User: Which surface of the cupin domain protein does this antibody Fv cover?

Target: MNFFEYRKESGVELEETIYENGYIKIIRIVSSGETTDFMESSMNEHVFLIQGKARITFENDKEIEMSAGDYILIEKNTRHRVSYTSSEPHCLWHCIYEKV

Starting Fv: VH: QVQLVQSGAEVKKPGSSVKVSCKASGYTFSRYAISWVRQAPGQGLEWMGRILPILDTTNYAQKFQGRVTITADKSTSTAYMELSSLRSEDTAVYYCARAQARRNSYAAMGYWGQGTTVTVSS VL: QSVLTQPPSASGTPGQRVTISCSGSSSNIGRNDVNWYQQLPGTAPKLLIYDWFMKSRGVPDRFSGSKSGTSASLAISGLQSEDEADYYCAAWDSSLDAVVFGGGIKLTVL

Here is the predicted structure of the unmutated complex.
Amino acid sequence: MNFFEYRKESGVELEETIYENGYIKIIRIVSSGETTDFMESSMNEHVFLIQGKARITFENDKEIEMSAGDYILIEKNTRHRVSYTSSEPHCLWHCIYEKV
Amino acid sequence: QVQLVQSGAEVKKPGSSVKVSCKASGYTFSRYAISWVRQAPGQGLEWMGRILPILDTTNYAQKFQGRVTITADKSTSTAYMELSSLRSEDTAVYYCARAQARRNSYAAMGYWGQGTTVTVSS
Amino acid sequence: QSVLTQPPSASGTPGQRVTISCSGSSSNIGRNDVNWYQQLPGTAPKLLIYDWFMKSRGVPDRFSGSKSGTSASLAISGLQSEDEADYYCAAWDSSLDAVVFGGGIKLTVL
């Protein structure tokens, strides 16, 4: 698979599972203006923003701005939401969930 | 605070139609999917279809194809479900529910309306 | 006939660990994530677990999900009397282009 090759319909996030077993899940997400509700994972989430700009908002109103090339670890049971994603260029996310 | 408020209970005769409304608030209405799910008395949950208002696109469960129409009015942040040619087995509680605009997330509906009881009897 | 298969009932005692199962196929659970709903009598369903490992807001840590092949499970540890409810699994089905539910399982806390 070429990570930069995708067909995204505006207004719908594209999510593709690259690999999954009972301990790890690797996904690619393409977003363009979509945001999420607050979410909480029972796994650690390694978040790579490969393209675009985004903002992640945590439960205590702390916000992290992300640009292309940025990485963050979101530890399990940490409530957060994606509160902004750029449309030009699309946000291209590589996320790795790992069981700890 | 995300909220979905549905129209009131309806009593209908067989062969008629019903249109249930779902007024959304607390989020950007056009950017999230709205699904309709029904539950007949004593039965399980049954997905009827969804709309994504920003694209005005729909999917319908095969069972309801040709009888159900789901629409959205972005100016009023309201989704509608119309079910035609009603039969007694269409007696159910009808729920609207919101999911993220992501195909594999349409089954993850985090916010639900209170439900609308539709009774079909002669 | 529900597309996803669940046993009709399960039971446990307070403090016990209970596992609720859901069976699907390659077009739904085998390809897509599974979601779990709790429904108390007379209320709308409440999303508990989505994408098999994500918790909804306010869901206690004692609820956890797992997925293997075309099957999924919801585990409830430290069972409490308020956990008595109907539980549904749900997934996107890529062949049907639709959301599919299990038939529901009534959990009784003895």
């Amino acid at each position: 698979m070429n990570f930069f090759e995708y067909r995204k319909e505006s207004g719908v996030e594209l999510e593709e599972t690259i690999y999954e077993n009972g301990y790890i899940k690797i996904i690619r997400i393409v977003s363009s203006g979509e945001t999420t509700d607050f979410m909480e994972s029972s796994m650690n989430e390694h978040v790579f923003l490969i393209q675009g700009k985004a903002r992640i908002t945590f439960e205590n109103d702390k916000e992290i701005e992300m640009s292309a090339g940025d990485y963050i670890l979101i530890e399990k049971n940490t409530r957060h939401r994606v509160s902004y994603t750029s449309s030009e260029p699309h946000c291209l996310w590589h996320c790795i969930y790992e069981k700890v | 605070q995300v909220q979905l408020v549905q129209s009131g209970a309806e009593v209908k005769k067989p062969g008629s139609s019903v249109k249930v409304s779902c007024k959304a608030s607390g989020y950007t209405f056009s950017r999230y999917a709205i699904s309709w799910v029904r539950q007949a008395p004593g039965q399980g949950l049954e997905w009827m279809g969804r709309i994504l208002p920003i694209l005005d696109t729909t999917n319908y469960a095969q069972k309801f194809q040709g009888r159900v129409t789901i629409t959205a009015d972005k100016s009023t942040s309201t989704a509608y479900m119309e079910l035609s040619s009603l039969r007694s087995e269409d007696t159910a509680v009808y729920y609207c529910a919101r999911a993220q605009a992501r195909r594999n997330s349409y089954a993850a509906m985090g916010y639900w309306g209170q439900g609308t009881t539709v009774t079909v009897s002669s | 006939q529900s597309v996803l298969t669940q046993p009709p009932s399960a039971s446990g005692t307070p403090g016990q660990r209970v596992t609720i199962s859901c069976s699907g196929s390659s077009s739904n659970i085998g390809r897509n994530d599974v979601n779990w709903y709790q429904q108390l009598p007379g209320t709308a369903p409440k999303l508990l677990i989505y994408d098999w490992f994500m918790k909804s807001r306010g869901v206690p840590d004692r609820f956890s999900g797992s997925k293997s092949g075309t099957s999924a499970s919801l585990a409830i540890s430290g069972l409490q009397s308020e956990d008595e409810a109907d539980y549904y699994c749900a997934a996107w089905d890529s062949s049907l282009d639709a959301v599919v539910f299990g038939g529901g399982i009534k959990l009784t806390v003895l």

Reply: It covers a largely acidic patch of strands and loops. The heavy chain meets target E9 to E15 and G33 to D37, while the light chain lies over E20, K25 and M39 to M43. All structures and outcomes here are computed, not measured. Numbering is sequential along each chain, and binder residues are marked heavy or light.

User: Heavy R31 rests against target G33, and heavy Q100 against T36. Is the heavy R31N+Q100G variant better, worse or tied?

Reply: Far worse, by prediction. No reliable pose emerges, so contacts cannot explain the drop.

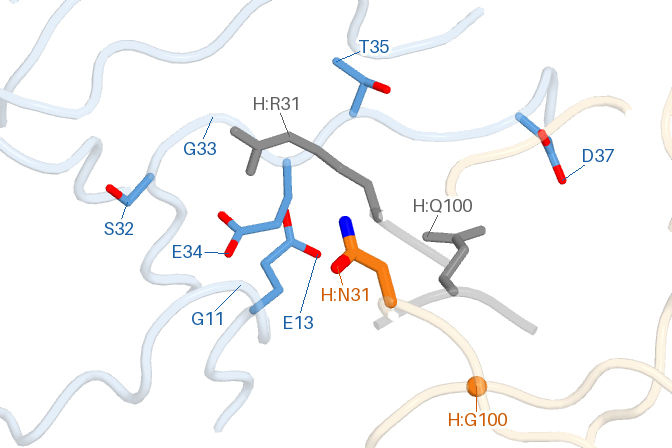
Heavy R31N+Q100G near target G33 and T35, with old side chains gray, new ones orange and target residues blue. These views use one predicted model apiece and draw its polar contacts as dashes; the text follows the consensus of the predictions, so the two can differ.

User: Heavy R98 forms a salt bridge with target D37. How would binding shift with heavy R31N+R98Y?

Reply: It is predicted to weaken. Neither new residue holds a contact, and heavy Y32 loses its hydrogen bonds to target T35. New contacts elsewhere apparently fail to compensate.

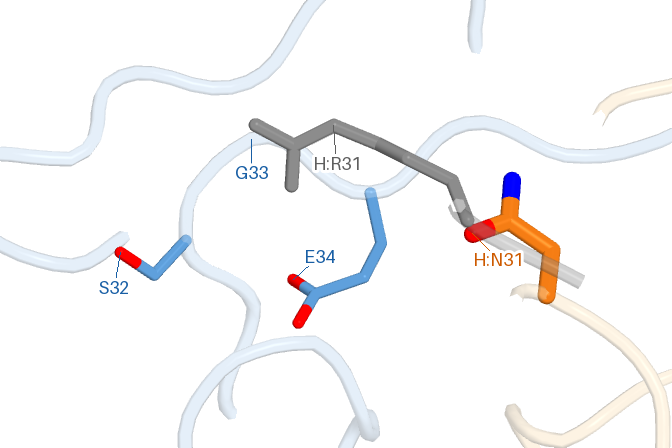
Heavy R31N beside target S32, G33 and E34.

User: Heavy A101 makes a backbone hydrogen bond with target E13; light W52 bonds to target E20 and touches M43. Where does heavy A101L + light W52F stand?

Reply: Far behind the parent sequence in the predictions, without a dependable pose. Phenylalanine lacks tryptophan's hydrogen-bond donor, though either replacement could be responsible.

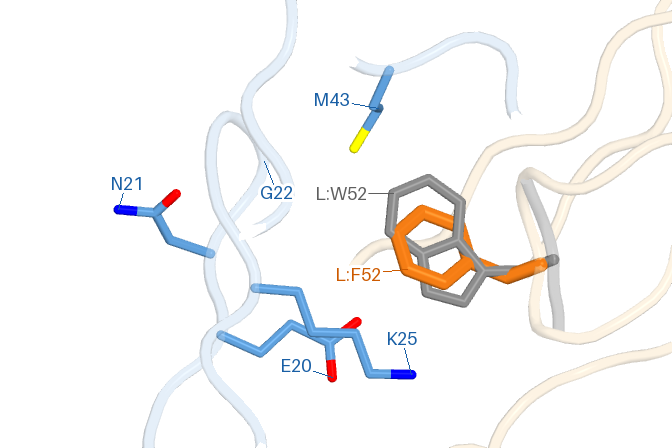
Light W52F near target E20 and M43.

User: Light M54 lies along target M39 to S41, and light K55 pairs with target E40. True or false: light M54Y+K55Y would favor binding.

Reply: True, as modelled, and this becomes the parent sequence. Light Y54 adds a hydrogen bond to target Y97. Light Y55 gives up the salt bridge but keeps the backbone bond, hydrogen-bonds to target E40 and N77, and covers E40 to S42. Broader packing on this loop may explain the gain.

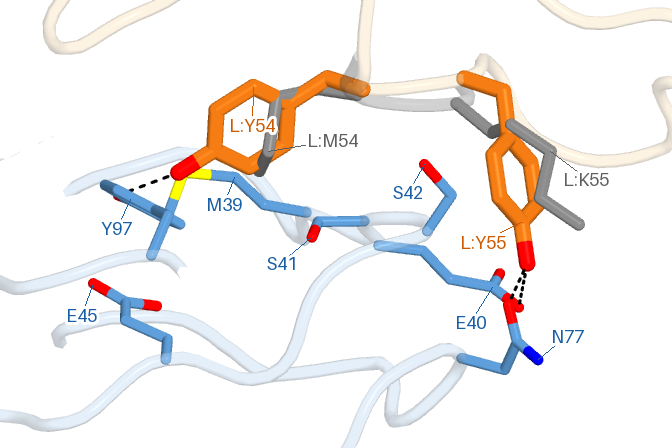
Light M54Y+K55Y among target E40, S42, N77 and Y97.

User: Heavy R31 still touches target G33, while heavy Y32 now only grazes T35 to D37. Evaluate heavy R31E+Y32Q.

Reply: Predicted affinity decreases. Heavy E31 has no lasting contact, and heavy Q32 just brushes target T35. An extra carboxylate may suit this acidic surface poorly.

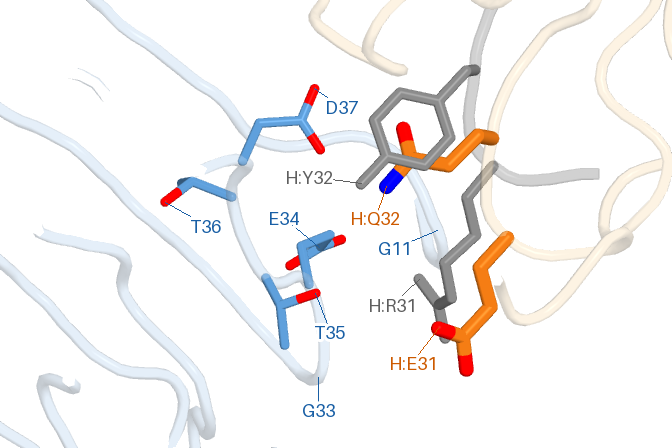
Heavy R31E+Y32Q near target G33 and T35.

User: Light Y55 covers target E40 to S42, and light R57 bridges to target E59 while leaning on R79. Can I order light Y55H+R57A without losing binding?

Reply: No, binding is expected to drop. Light H55 keeps only the backbone bond to target E40, and light A57 scarcely reaches R79. The smaller side chains probably sacrifice useful packing and charge pairing.

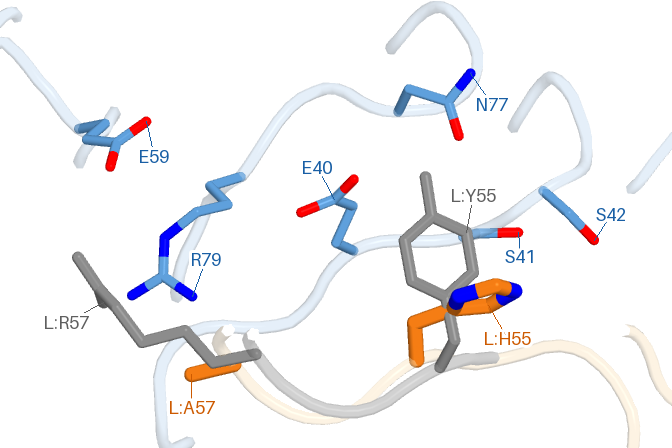
Light Y55H+R57A near target E40, E59 and R79.

User: Heavy Y32 skims target T35 to D37; light D51 pairs with target K25 but sits near E15 and E20. Tag heavy Y32L + light D51L as better, worse or tied.

Reply: Far worse in the predictions, with no trustworthy pose. Losing the salt bridge might outweigh any relief from repulsion, but the replacements cannot be separated.

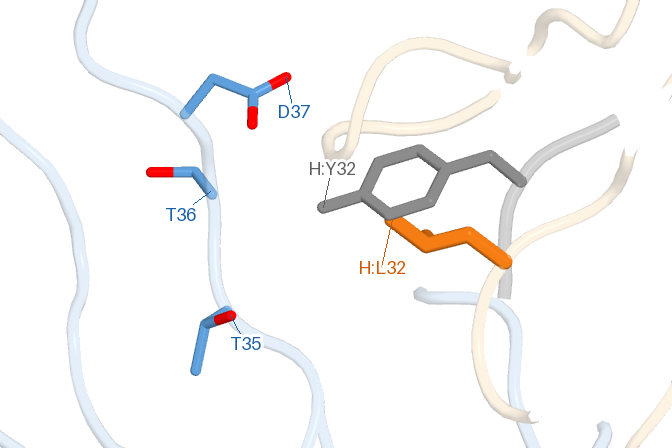
Heavy Y32L beside target T35, T36 and D37.

User: What would heavy R31N + light R57Y do to binding, given that these arginines meet target G33 and the E59 and R79 pair, respectively?

Reply: Modelled binding weakens. Heavy N31 loses contact, while light Y57 still rests on target R79 but cannot form the E59 salt bridge. Either loss could matter.

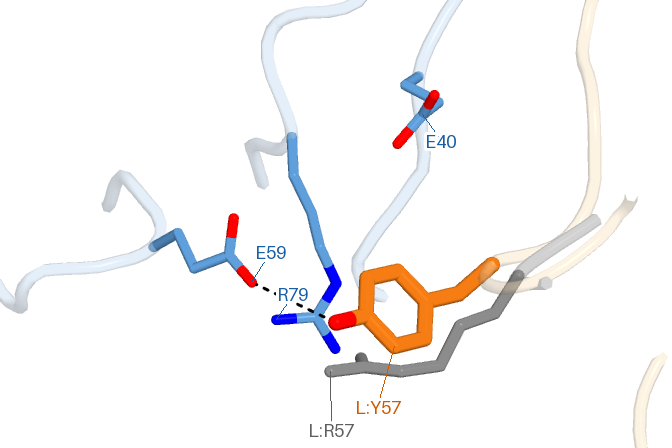
Light R57Y near target E59 and R79.

User: Heavy A101 currently has no stable contact, and light Y54 touches target M39 to S41 and Y97. Where does heavy A101L + light Y54R stand?

Reply: Behind the parent sequence, as computed. Heavy L101 gains a backbone bond to target E13. Light R54 keeps the bond to target Y97 but sheds the packing, which may be the more valuable part.

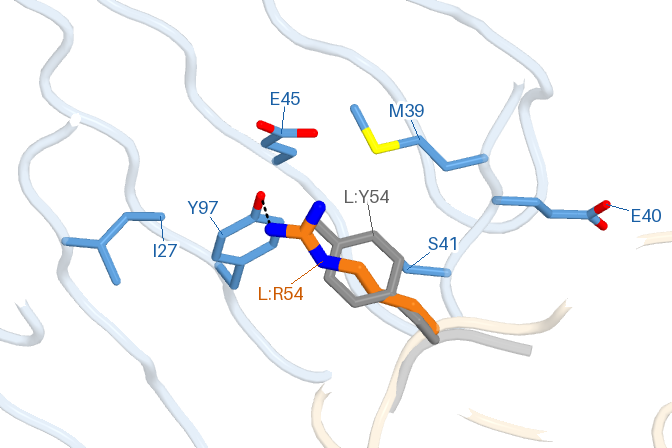
Light Y54R near target M39 and Y97.

User: Light D33 pairs with target K25 close to E15, and light Y54 bonds to target Y97. True or false: light D33N+Y54M would favor binding.

Reply: True, by prediction, so this variant becomes the parent sequence. Light N33 hydrogen-bonds to target K25, plausibly holding that partner without repelling E15. The restored light M54 lies along target M39 to S41, suggesting that the Y97 bond is dispensable.

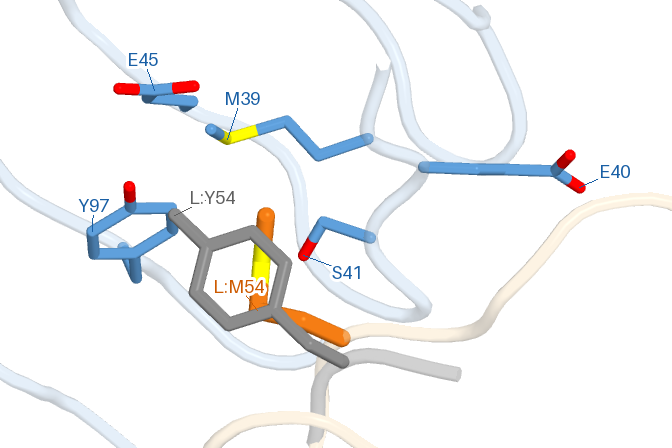
Light Y54M beside target M39, S41 and Y97.

User: Light W52 bonds to target E20 and touches G22 and M43. Light F53 sits against target K25, M43 and Y97, with backbone bonds to S42. Evaluate light W52S+F53E.

Reply: Computed affinity falls sharply, and no convincing pose remains. Swapping both rings for polar groups probably strips away the packing around target M43.

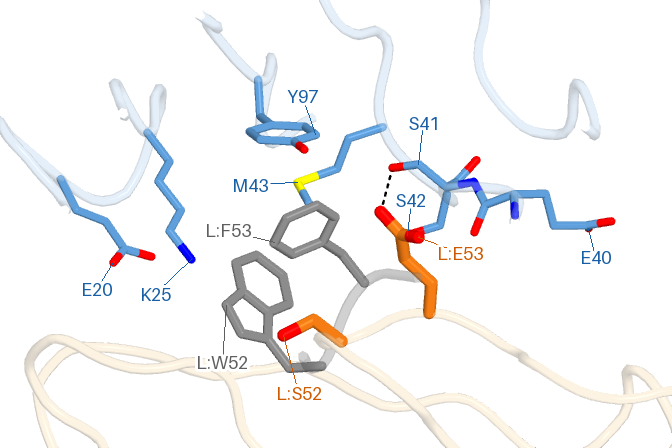
Light W52S+F53E near target E20, K25 and M43.

User: Heavy Q100 touches target T36 and bonds to the D37 backbone; heavy N104 bonds to target E15. Can I order heavy Q100Y+N104H without losing binding?

Reply: Yes, predicted binding holds about steady, and the parent sequence stays. Heavy Y100 only grazes target D37, as heavy H104 does E15. New packing elsewhere, on target V12 and E40, may offset the lost bonds.

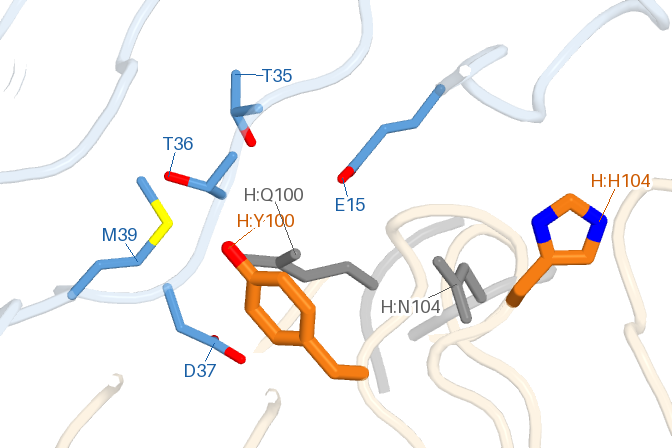
Heavy Q100Y+N104H near target E15 and D37.

User: Heavy R31 meets target G33, and light F53 nestles among target K25, M43 and Y97. Is heavy R31H + light F53T better, worse or tied?

Reply: Far worse, as modelled. Heavy H31 hardly reaches target G33, and light T53 touches only target M39, without the S42 bonds. Threonine seems too small to replace the ring, though the heavy replacement may contribute.

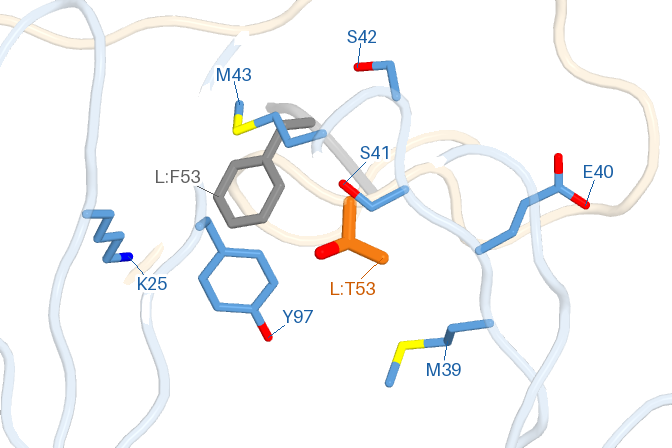
Light F53T among target M39, M43 and Y97.

User: Heavy Q100 holds target T36 and D37, while light Y55 now bonds to the target E40 backbone and rests on S42. How would binding shift with heavy Q100I + light Y55K?

Reply: It is predicted to weaken greatly. Light K55 regains its salt bridge to target E40, but heavy I100 only brushes D37, the pose moves, and heavy Y32 loses target T35. The charge pair apparently cannot make up for this.

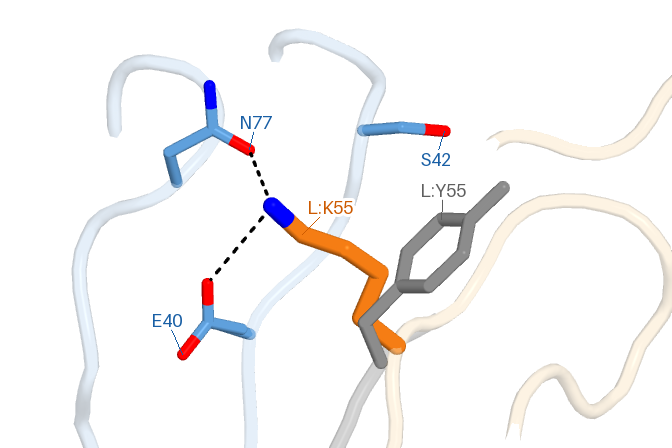
Light Y55K near target E40, S42 and N77.

User: Heavy R102 forms salt bridges with target E13 and E15, as light R57 does with E59. Where does heavy R102Y + light R57Q stand?

Reply: Far behind the parent sequence in predicted binding. There is no reliable pose to inspect, but removing two positive charges plausibly costs attraction to this acidic surface.

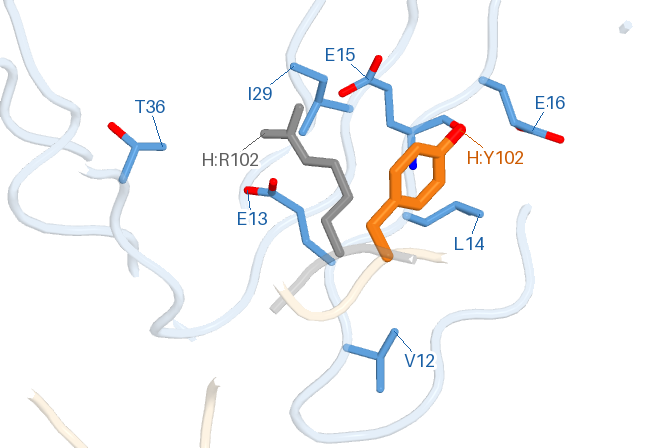
Heavy R102Y near target E13 and E15.

User: Heavy R103 pairs with target E9, and light W52 contacts target E20, G22 and M43. True or false: heavy R103Y + light W52Y would favor binding.

Reply: False; it is expected to disfavor binding. Heavy Y103 trades the salt bridge for a hydrogen bond and touches target V12. Light Y52 retains target E20 and M43 but misses G22, and light F53 loses one bond to target S42. Lost charge or the smaller ring could explain it.

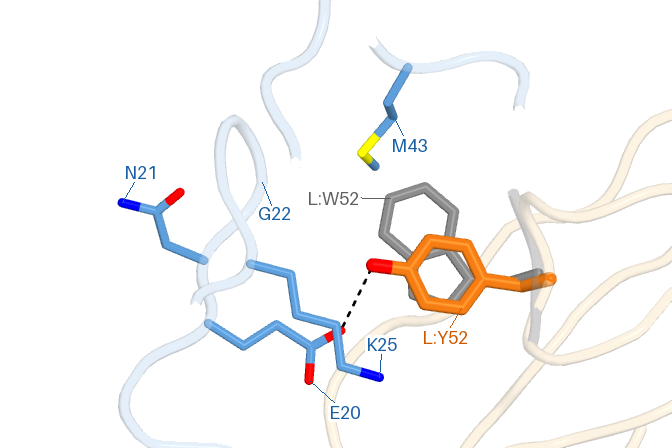
Light W52Y near target E20, G22 and M43.

User: Which design comes out best overall?

Reply: The one carrying light D33N+K55Y relative to the start, with light 54 back at methionine. Its predicted binding is far better than the starting design's, with moderate confidence in the modelled interface.

Final Fv: VH: QVQLVQSGAEVKKPGSSVKVSCKASGYTFSRYAISWVRQAPGQGLEWMGRILPILDTTNYAQKFQGRVTITADKSTSTAYMELSSLRSEDTAVYYCARAQARRNSYAAMGYWGQGTTVTVSS VL: QSVLTQPPSASGTPGQRVTISCSGSSSNIGRNNVNWYQQLPGTAPKLLIYDWFMYSRGVPDRFSGSKSGTSASLAISGLQSEDEADYYCAAWDSSLDAVVFGGGIKLTVL

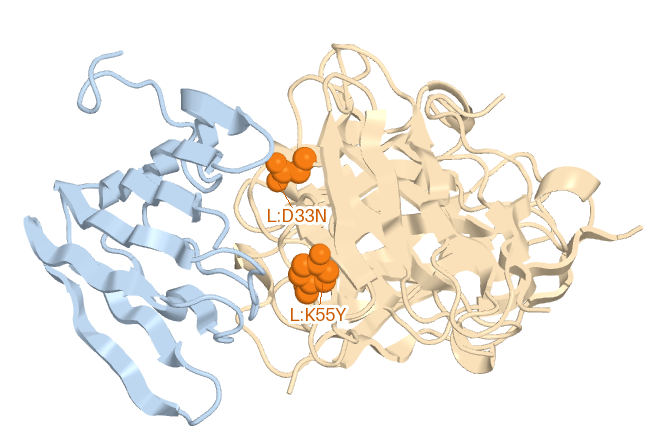
The final complex, with the target pale blue, the binder pale orange, and light N33 and Y55 as orange spheres.

User: What does this target want from a binder?

Reply: The predictions favor a largely aromatic light CDR2: W52 and F53 around target M43, then M54 and Y55 along target M39 to S42. Beside target K25, they favor neutral, hydrogen-bonding light N33, with light D51 retained for the salt bridge.

They also favor arginines facing the target's acids: heavy R98 at D37, heavy R102 at E13 and E15, heavy R103 at E9, and light R57 at E59. Heavy R31 and Y32 cover target G33 to T36, while heavy 100 and 104 tolerate tyrosine and histidine together.

Because replacements come in pairs, individual roles remain inferences. Still, the predictions argue against shrinking the light-chain rings at 52, 53 and 55, giving up the packing at light 54, or removing the interface arginines.